User: What is the target, and where does the binder sit?

Target: MHEFSICRALVDAIVAEMKRVEAPRPFRLVEARVVVGSMRRIVPDILQTAYKIMTKDTPAAGSSLRIIKAPTIVKCGKCGWTGEIEDVFFRCRNCGDTAVELTGGMELYLDNLKIESDEQS

Starting 68-residue minibinder: GRVVYFRIPWPRPGGVIFYEIPFRFPDPRARKLSDEELIERAKKEYKPLIDKSERAGYKVIIEVRDEN

Backbone model:
């Protein structure tokens, strides 16, 4: 499943980042924020389900996943327009030409980890 | 209650990741402390991580919030 393969890579990256942080006290992961391009065609509910399953026996267990959707961005080869388009209509919004180059919409990266230490008096 | 949030940028292959760290004050008497006093207390705990990020050339962002 496309979402499950992506989720495995994300969980591995999250766990690796948790091991890199030099926090002064034991901590837990509260939330991981991932940026996902619209052209990745990820179904958020499926990715969320995969995340819950795949984090269960890891240091990231119990954390939430926040998915930030990045738009499809193109540059027109005919008129030079740059802007956002809908995923299904690959046309320049300025001139209508179909010779457009994708410059955004394929993002898949982890951009924020929210961590919290155990409470201390 | 009062919470000090750190947003600590950290380099990684291909970009920057942010570590967002809430530092909570469970003692109700902390409500009497100024934002600056809360920040100073929270900074003591995270100073090595903050210093390391700043040595790498990043700006650490610190914010005080009220949360339940």
């Amino acid at each position: 499943m496309h979402e499950f393969s992506i989720c495995r890579a994300l969980v591995d990256a999250i766990v690796a980042e948790m091991k890199r942080v030099e926090a002064p006290r034991p901590f837990r992961l509260v939330e991981a924020r991932v940026v996902v391009g619209s052209m990745r065609r990820i179904v958020p509910d499926i990715l969320q389900t995969a995340y819950k399953i795949m984090t269960k026996d890891t240091p990231a267990a119990g954390s939430s996943l926040r998915i930030i959707k990045a738009p499809t961005i193109v540059k027109c080869g005919k008129c030079g327009w740059t802007g956002e388009i809908e995923d299904v209509f690959f046309r320049c919004r300025n001139c209508g030409d179909t010779a457009v180059e994708l410059t955004g919409g394929m993002e898949l990266y982890l951009d924020n980890l929210k961590i919290e230490s155990d409470e201390q008096s | 209650g009062r919470v000090v949030y750190f947003r600590i940028p950290w380099p990684r292959p291909g970009g920057v990741i942010f570590y967002e760290i809430p530092f909570r004050f469970p003692d109700p008497r902390a409500r009497k402390l100024s934002d600056e006093e809360l920040i100073e207390r929270a900074k003591k705990e995270y100073k090595p991580l903050i210093d390391k990020s700043e040595r790498a050339g990043y700006k650490v962002i610190i914010e005080v919030r009220d949360e339940n």

Model: The target is the hydrogenase maturation factor HypA from a Planctomycetota bacterium. The site comprises its strand from L110 to D118, helix residues E17 and R20, and neighboring loops. The binder lays its second strand alongside that target strand. All structures are computed, and each reported change in binding reflects how a structure prediction rates the interface, with nothing measured.

User: What do Y19A and E20D do to the binder?

Model: This variant comes out behind in the prediction, with no reliable pose. In the baseline, binder Y19 hydrogen-bonds to target E17 and rests against target V21 and L113. Alanine probably leaves that greasy patch uncovered, though shortening binder E20 may also contribute.

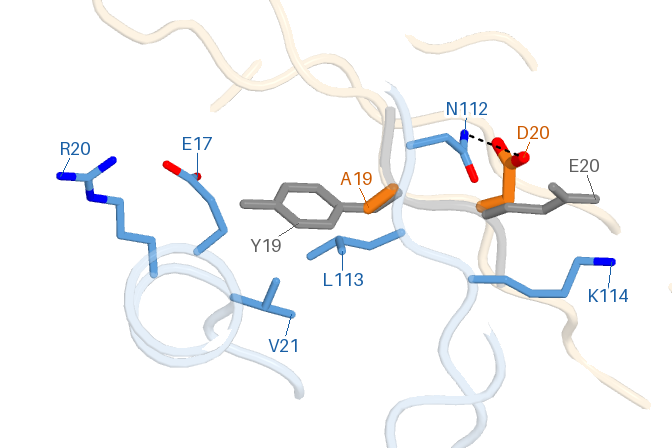
Y19A and E20D near target E17, V21, L113 and K114, with old side chains gray, new ones orange and target residues blue. Dashes in these pictures mark polar contacts in a single prediction; some don't hold up in repeat predictions, and the text doesn't count them.

User: How about I17N with P26Y?

Model: The pair falls behind, and its placement is uncertain. Binder I17 lies against target E17, L110, D111 and L113, whose leucines may suit polar asparagine poorly. Binder P26 only grazes target Q120.

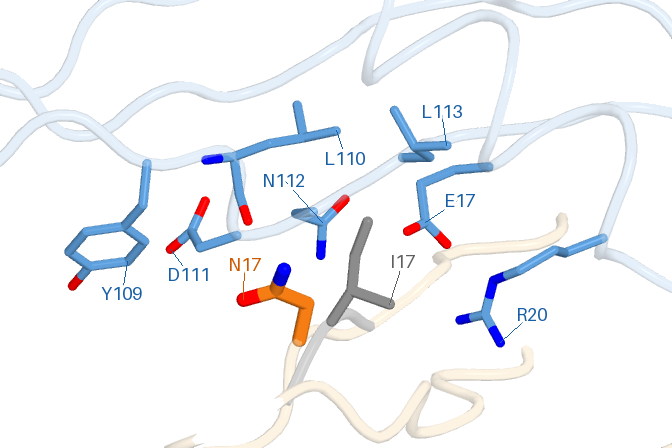
I17N, laid onto the earlier pose, near target E17, L110 and L113.

User: And I17L with Y19K?

Model: The prediction puts it behind, again without a dependable pose. Leucine changes the branching at binder position 17, while lysine brings charge toward target V21 and L113. Either could disturb the packing.

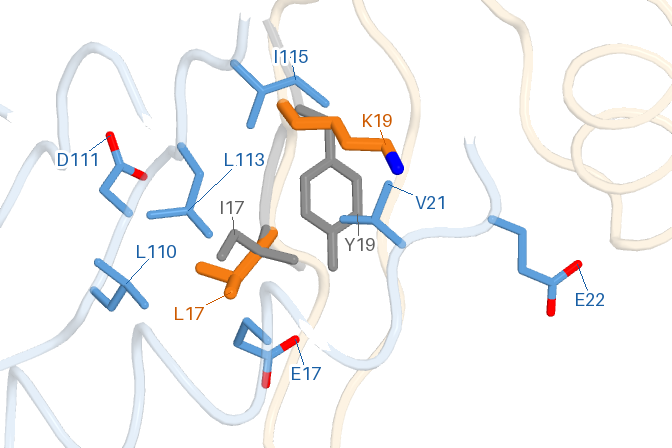
I17L and Y19K near target V21, L110 and L113.

User: What about I17R with Y19H?

Model: It also trails the starting design. No trustworthy pose emerges, plausibly because both new side chains are more polar and face the target's hydrophobic patch.

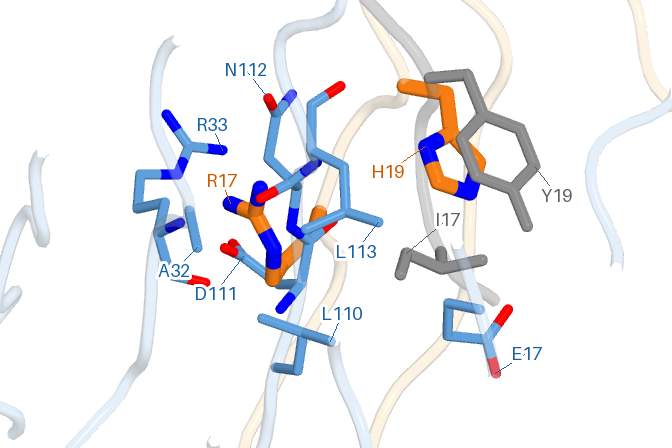
I17R and Y19H, laid onto the earlier pose, near target E17, L110 and L113.

User: How do F23Y and P26K fare?

Model: They come out ahead in the prediction and enter the baseline. Binder F23 has no lasting contact, whereas tyrosine meets target Q120. Binder K26 lies against target E119 and forms a backbone hydrogen bond with Q120, which proline only brushes. Extending the interface may explain the gain, but neither replacement is tested alone.

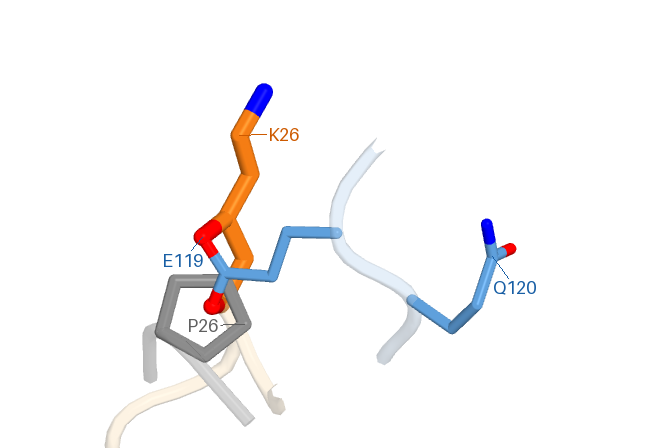
P26K beside target E119 and Q120.

User: What does Y19L do alone?

Model: It moves ahead and is carried forward. Leucine gives up tyrosine's hydrogen bonds to target E17 but stays against target V21 and L113, suggesting that hydrophobic fit matters more here. Binder W10 also gains contacts with target R20 and V21.

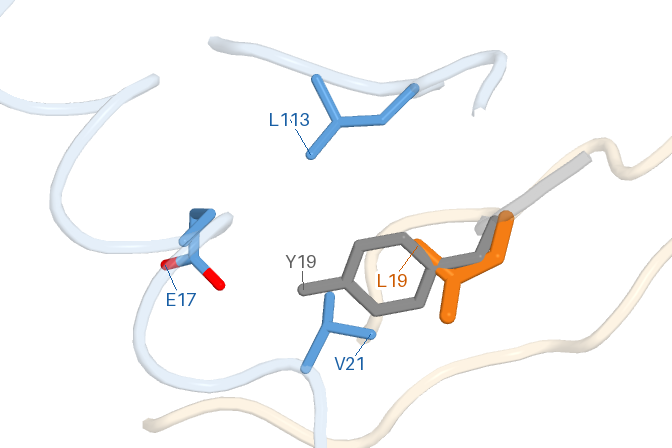
Y19L with target E17, V21 and L113.

User: And E20D alone?

Model: That variant lands behind the baseline. Aspartate keeps the backbone hydrogen bonds to target L113 and I115, still touches target K114, and adds a hydrogen bond to target N112. These contacts don't explain the loss.

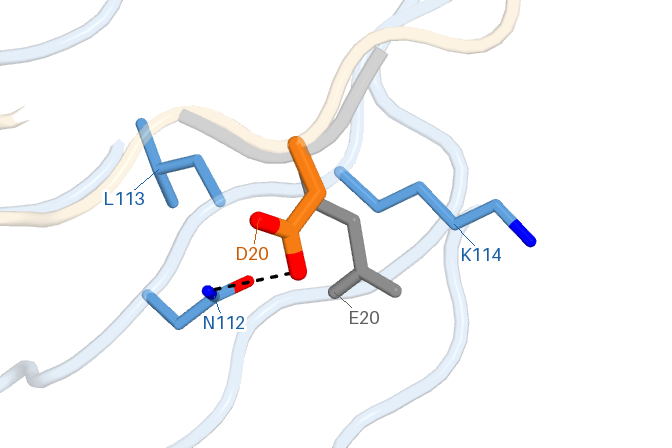
E20D beside target N112, L113 and K114.

User: What happens with Y23H?

Model: It comes out about level, so tyrosine stays. In this baseline, binder Y23 only skims target Q120 and S121, and histidine likewise skims Q120. Such light contact may leave room for either ring.

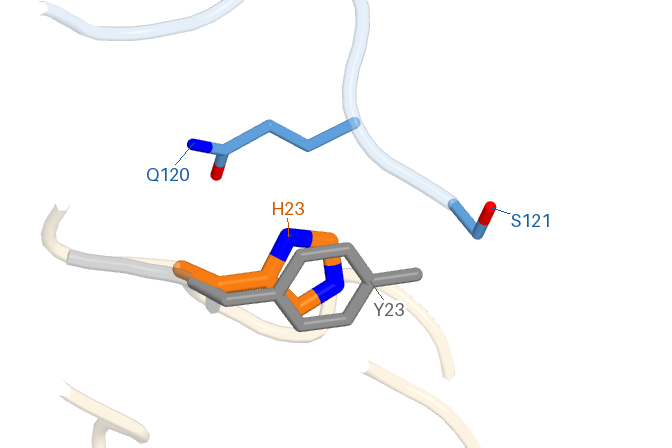
Y23H near target Q120 and S121.

User: And Y23M with K26T?

Model: Together they come out behind. Methionine holds no stable contact, and threonine merely brushes the target's tail, where binder K26 rests on Q120 and S121. Looser contact there is a plausible cause.

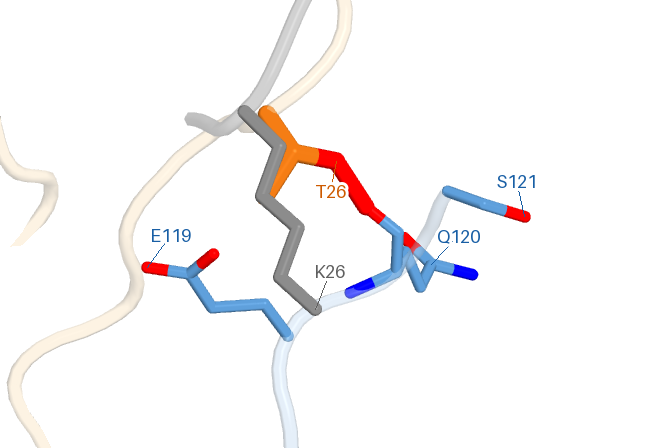
K26T near target E119, Q120 and S121.

User: What about Y46K and K52E, in the binder's second helix?

Model: The prediction places them far behind, with no reliable pose. The baseline has binder Y46 against target P24 and a salt bridge from binder K52 to target E22. The replacements remove the ring and could turn that attraction into repulsion.

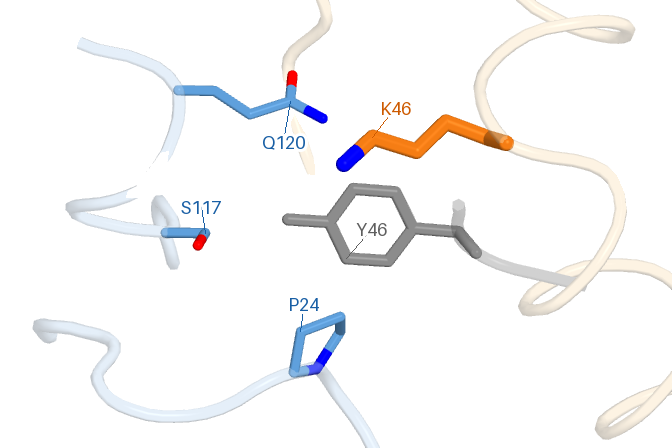
Y46K near target P24, S117 and Q120.

User: How does F18Y with E20P do?

Model: It ends up far behind, without a credible pose. Binder F18 pairs through its backbone with target D111 and L113, and binder E20 with target L113 and I115. Proline lacks an amide hydrogen and probably breaks this pairing, although the tyrosine's share is unknown.

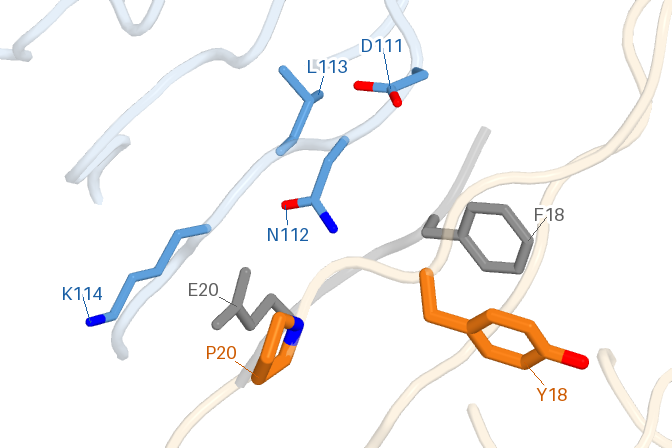
F18Y and E20P, laid onto the earlier pose, along target D111 to K114.

User: And R24P with D27K?

Model: This variant comes out behind. Binder R24 forms a salt bridge with target E116 and a backbone hydrogen bond to target Q120, and proline loses both, the likelier cause. Binder position 27 just grazes target S121 either way.

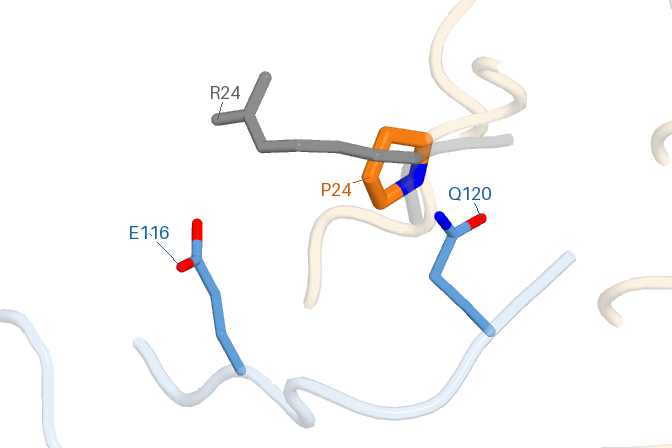
R24P near target E116 and Q120.

User: What of R24Y with Y46L?

Model: The baseline stays ahead. Uncharged tyrosine cannot keep the salt bridge to target E116, and leucine loses the contact with target P24. Binder P48 and L49 move against P24, apparently without compensating.

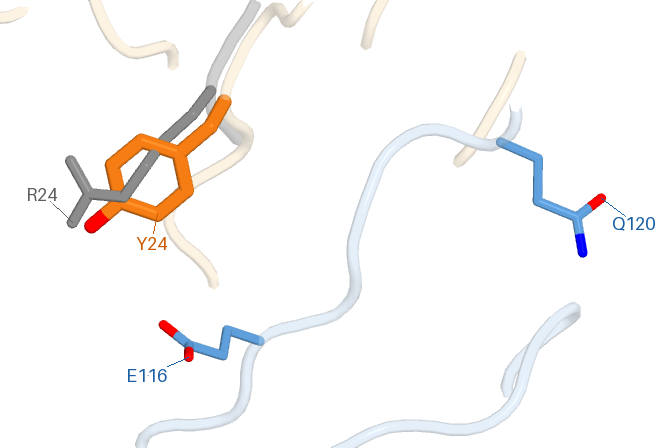
R24Y near target E116 and Q120.

User: How about I17V with L19A?

Model: They fall far behind, and no dependable pose remains. Both shrink binder side chains that cover target L110, L113 and V21, so hydrophobic character without enough bulk seems insufficient.

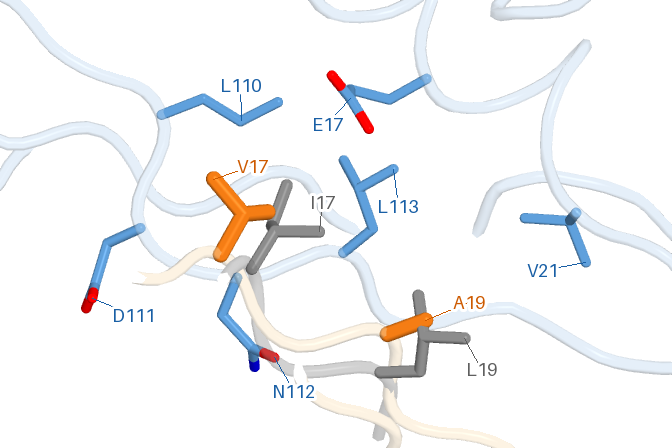
I17V and L19A near target V21, L110 and L113.

User: What do P22R and Y46F do?

Model: This variant comes out far ahead in the prediction and becomes the baseline. Binder P22 simply rests on target K114 and E116. Arginine adds backbone hydrogen bonds with target I115 and S117, plus a salt bridge to E116, while phenylalanine keeps the contact with target P24. Longer strand pairing is a likely explanation, but the replacements aren't separated.

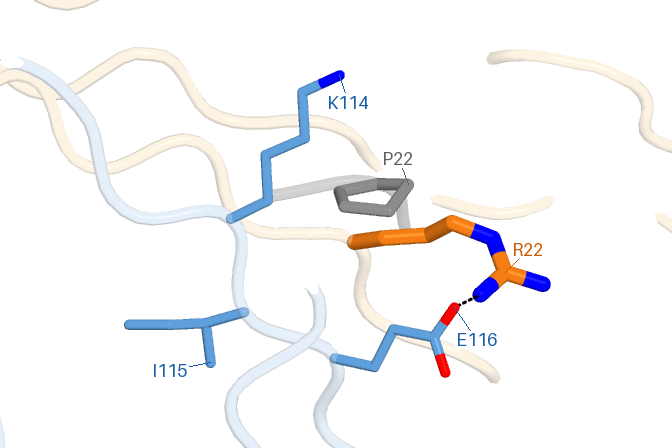
P22R beside target K114, I115 and E116.

User: And W10L with E45S?

Model: The pair comes out ahead, and both are kept. Leucine loses tryptophan's contact with target R20, and binder position 45 hardly touches target P24 before or after. Binder L19 and I21 gain packing on target I115, so the benefit may be indirect.

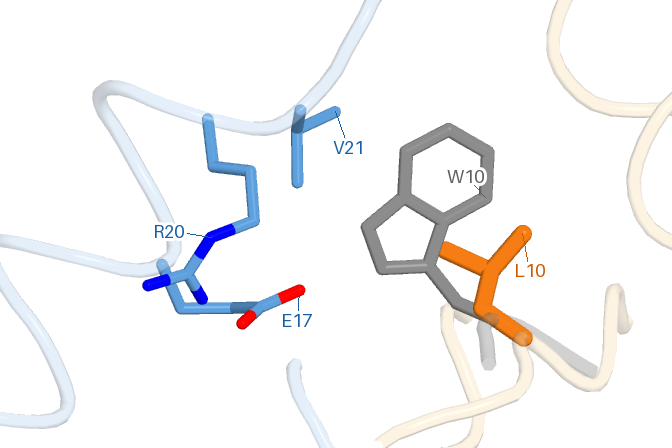
W10L near target E17, R20 and V21.

User: What does F18I change?

Model: The prediction is about even, and phenylalanine stays. Isoleucine preserves the backbone bonds to target D111 and L113 and the contact with target N112, suggesting the ring is dispensable.

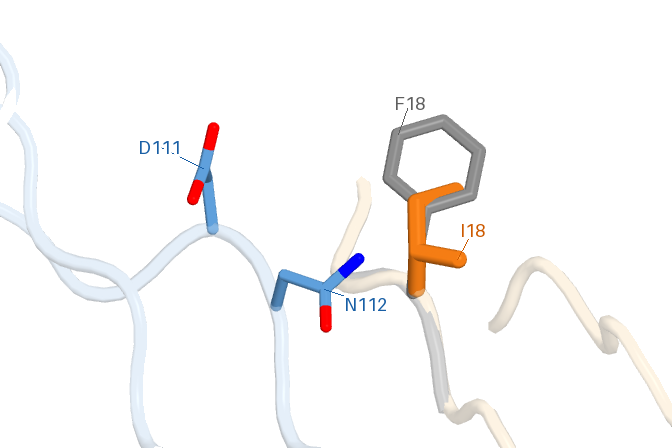
F18I beside target D111 and N112.

User: And R22Y with K52R?

Model: It comes out roughly level, so neither is adopted. Tyrosine loses the salt bridge to target E116 but touches target K114 and retains the backbone bonds to target I115 and S117. Binder R52 bridges to target E22, which lysine now scarcely reaches. Backbone pairing may be what counts at binder position 22, or the effects may cancel.

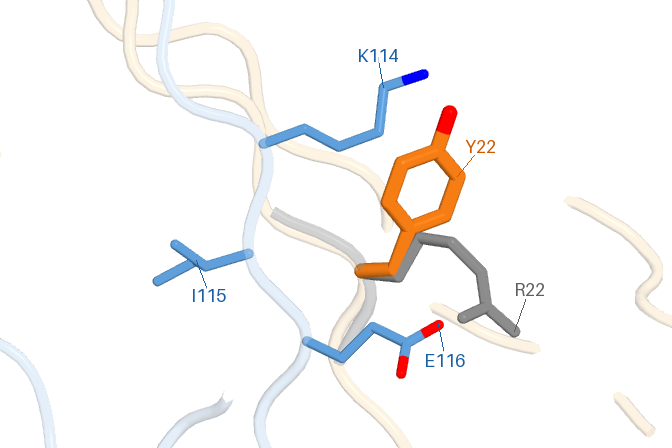
R22Y beside target K114, I115 and E116.

User: Which design is best overall?

Model: The one carrying W10L, Y19L, P22R, F23Y, P26K, E45S and Y46F. It comes out far ahead of the start, with a confidently predicted interface.

Final sequence: GRVVYFRIPLPRPGGVIFLEIRYRFKDPRARKLSDEELIERAKKSFKPLIDKSERAGYKVIIEVRDEN

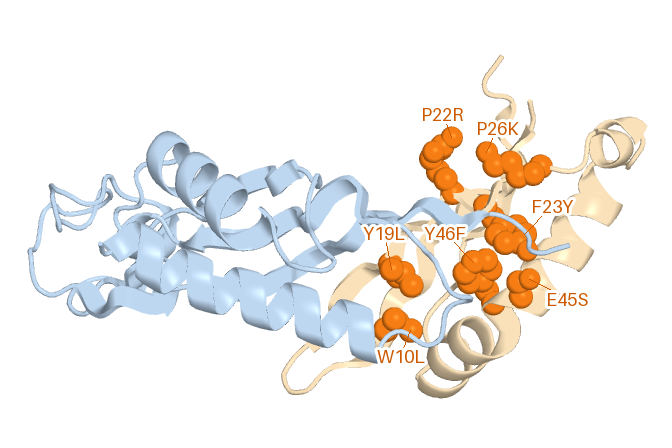
The final complex, with the target pale blue, the binder pale orange and side chains that differ from the start as orange spheres.

User: What does this target want from a binder?

Model: The predictions favor an unbroken strand whose positions 18, 20, 22 and 24 pair through the backbone with the target from D111 to E119, so proline is best avoided at those positions. Binder position 18 accepts phenylalanine or isoleucine, 20 prefers glutamate to aspartate, and 22 appears to accept arginine or tyrosine.

They also favor substantial hydrophobic side chains, binder I17, L19 and I21, over target V21, L110, L113 and I115. Variants with smaller or more polar residues at binder 17 or 19 fall behind, though always with a second replacement present.

Paired replacements also suggest keeping binder R24 near the acidic target E116 and D118, binder Y23 and K26 along the target's tail, and an aromatic ring at binder 46 against target P24, while avoiding negative charge at binder 52 near target E22.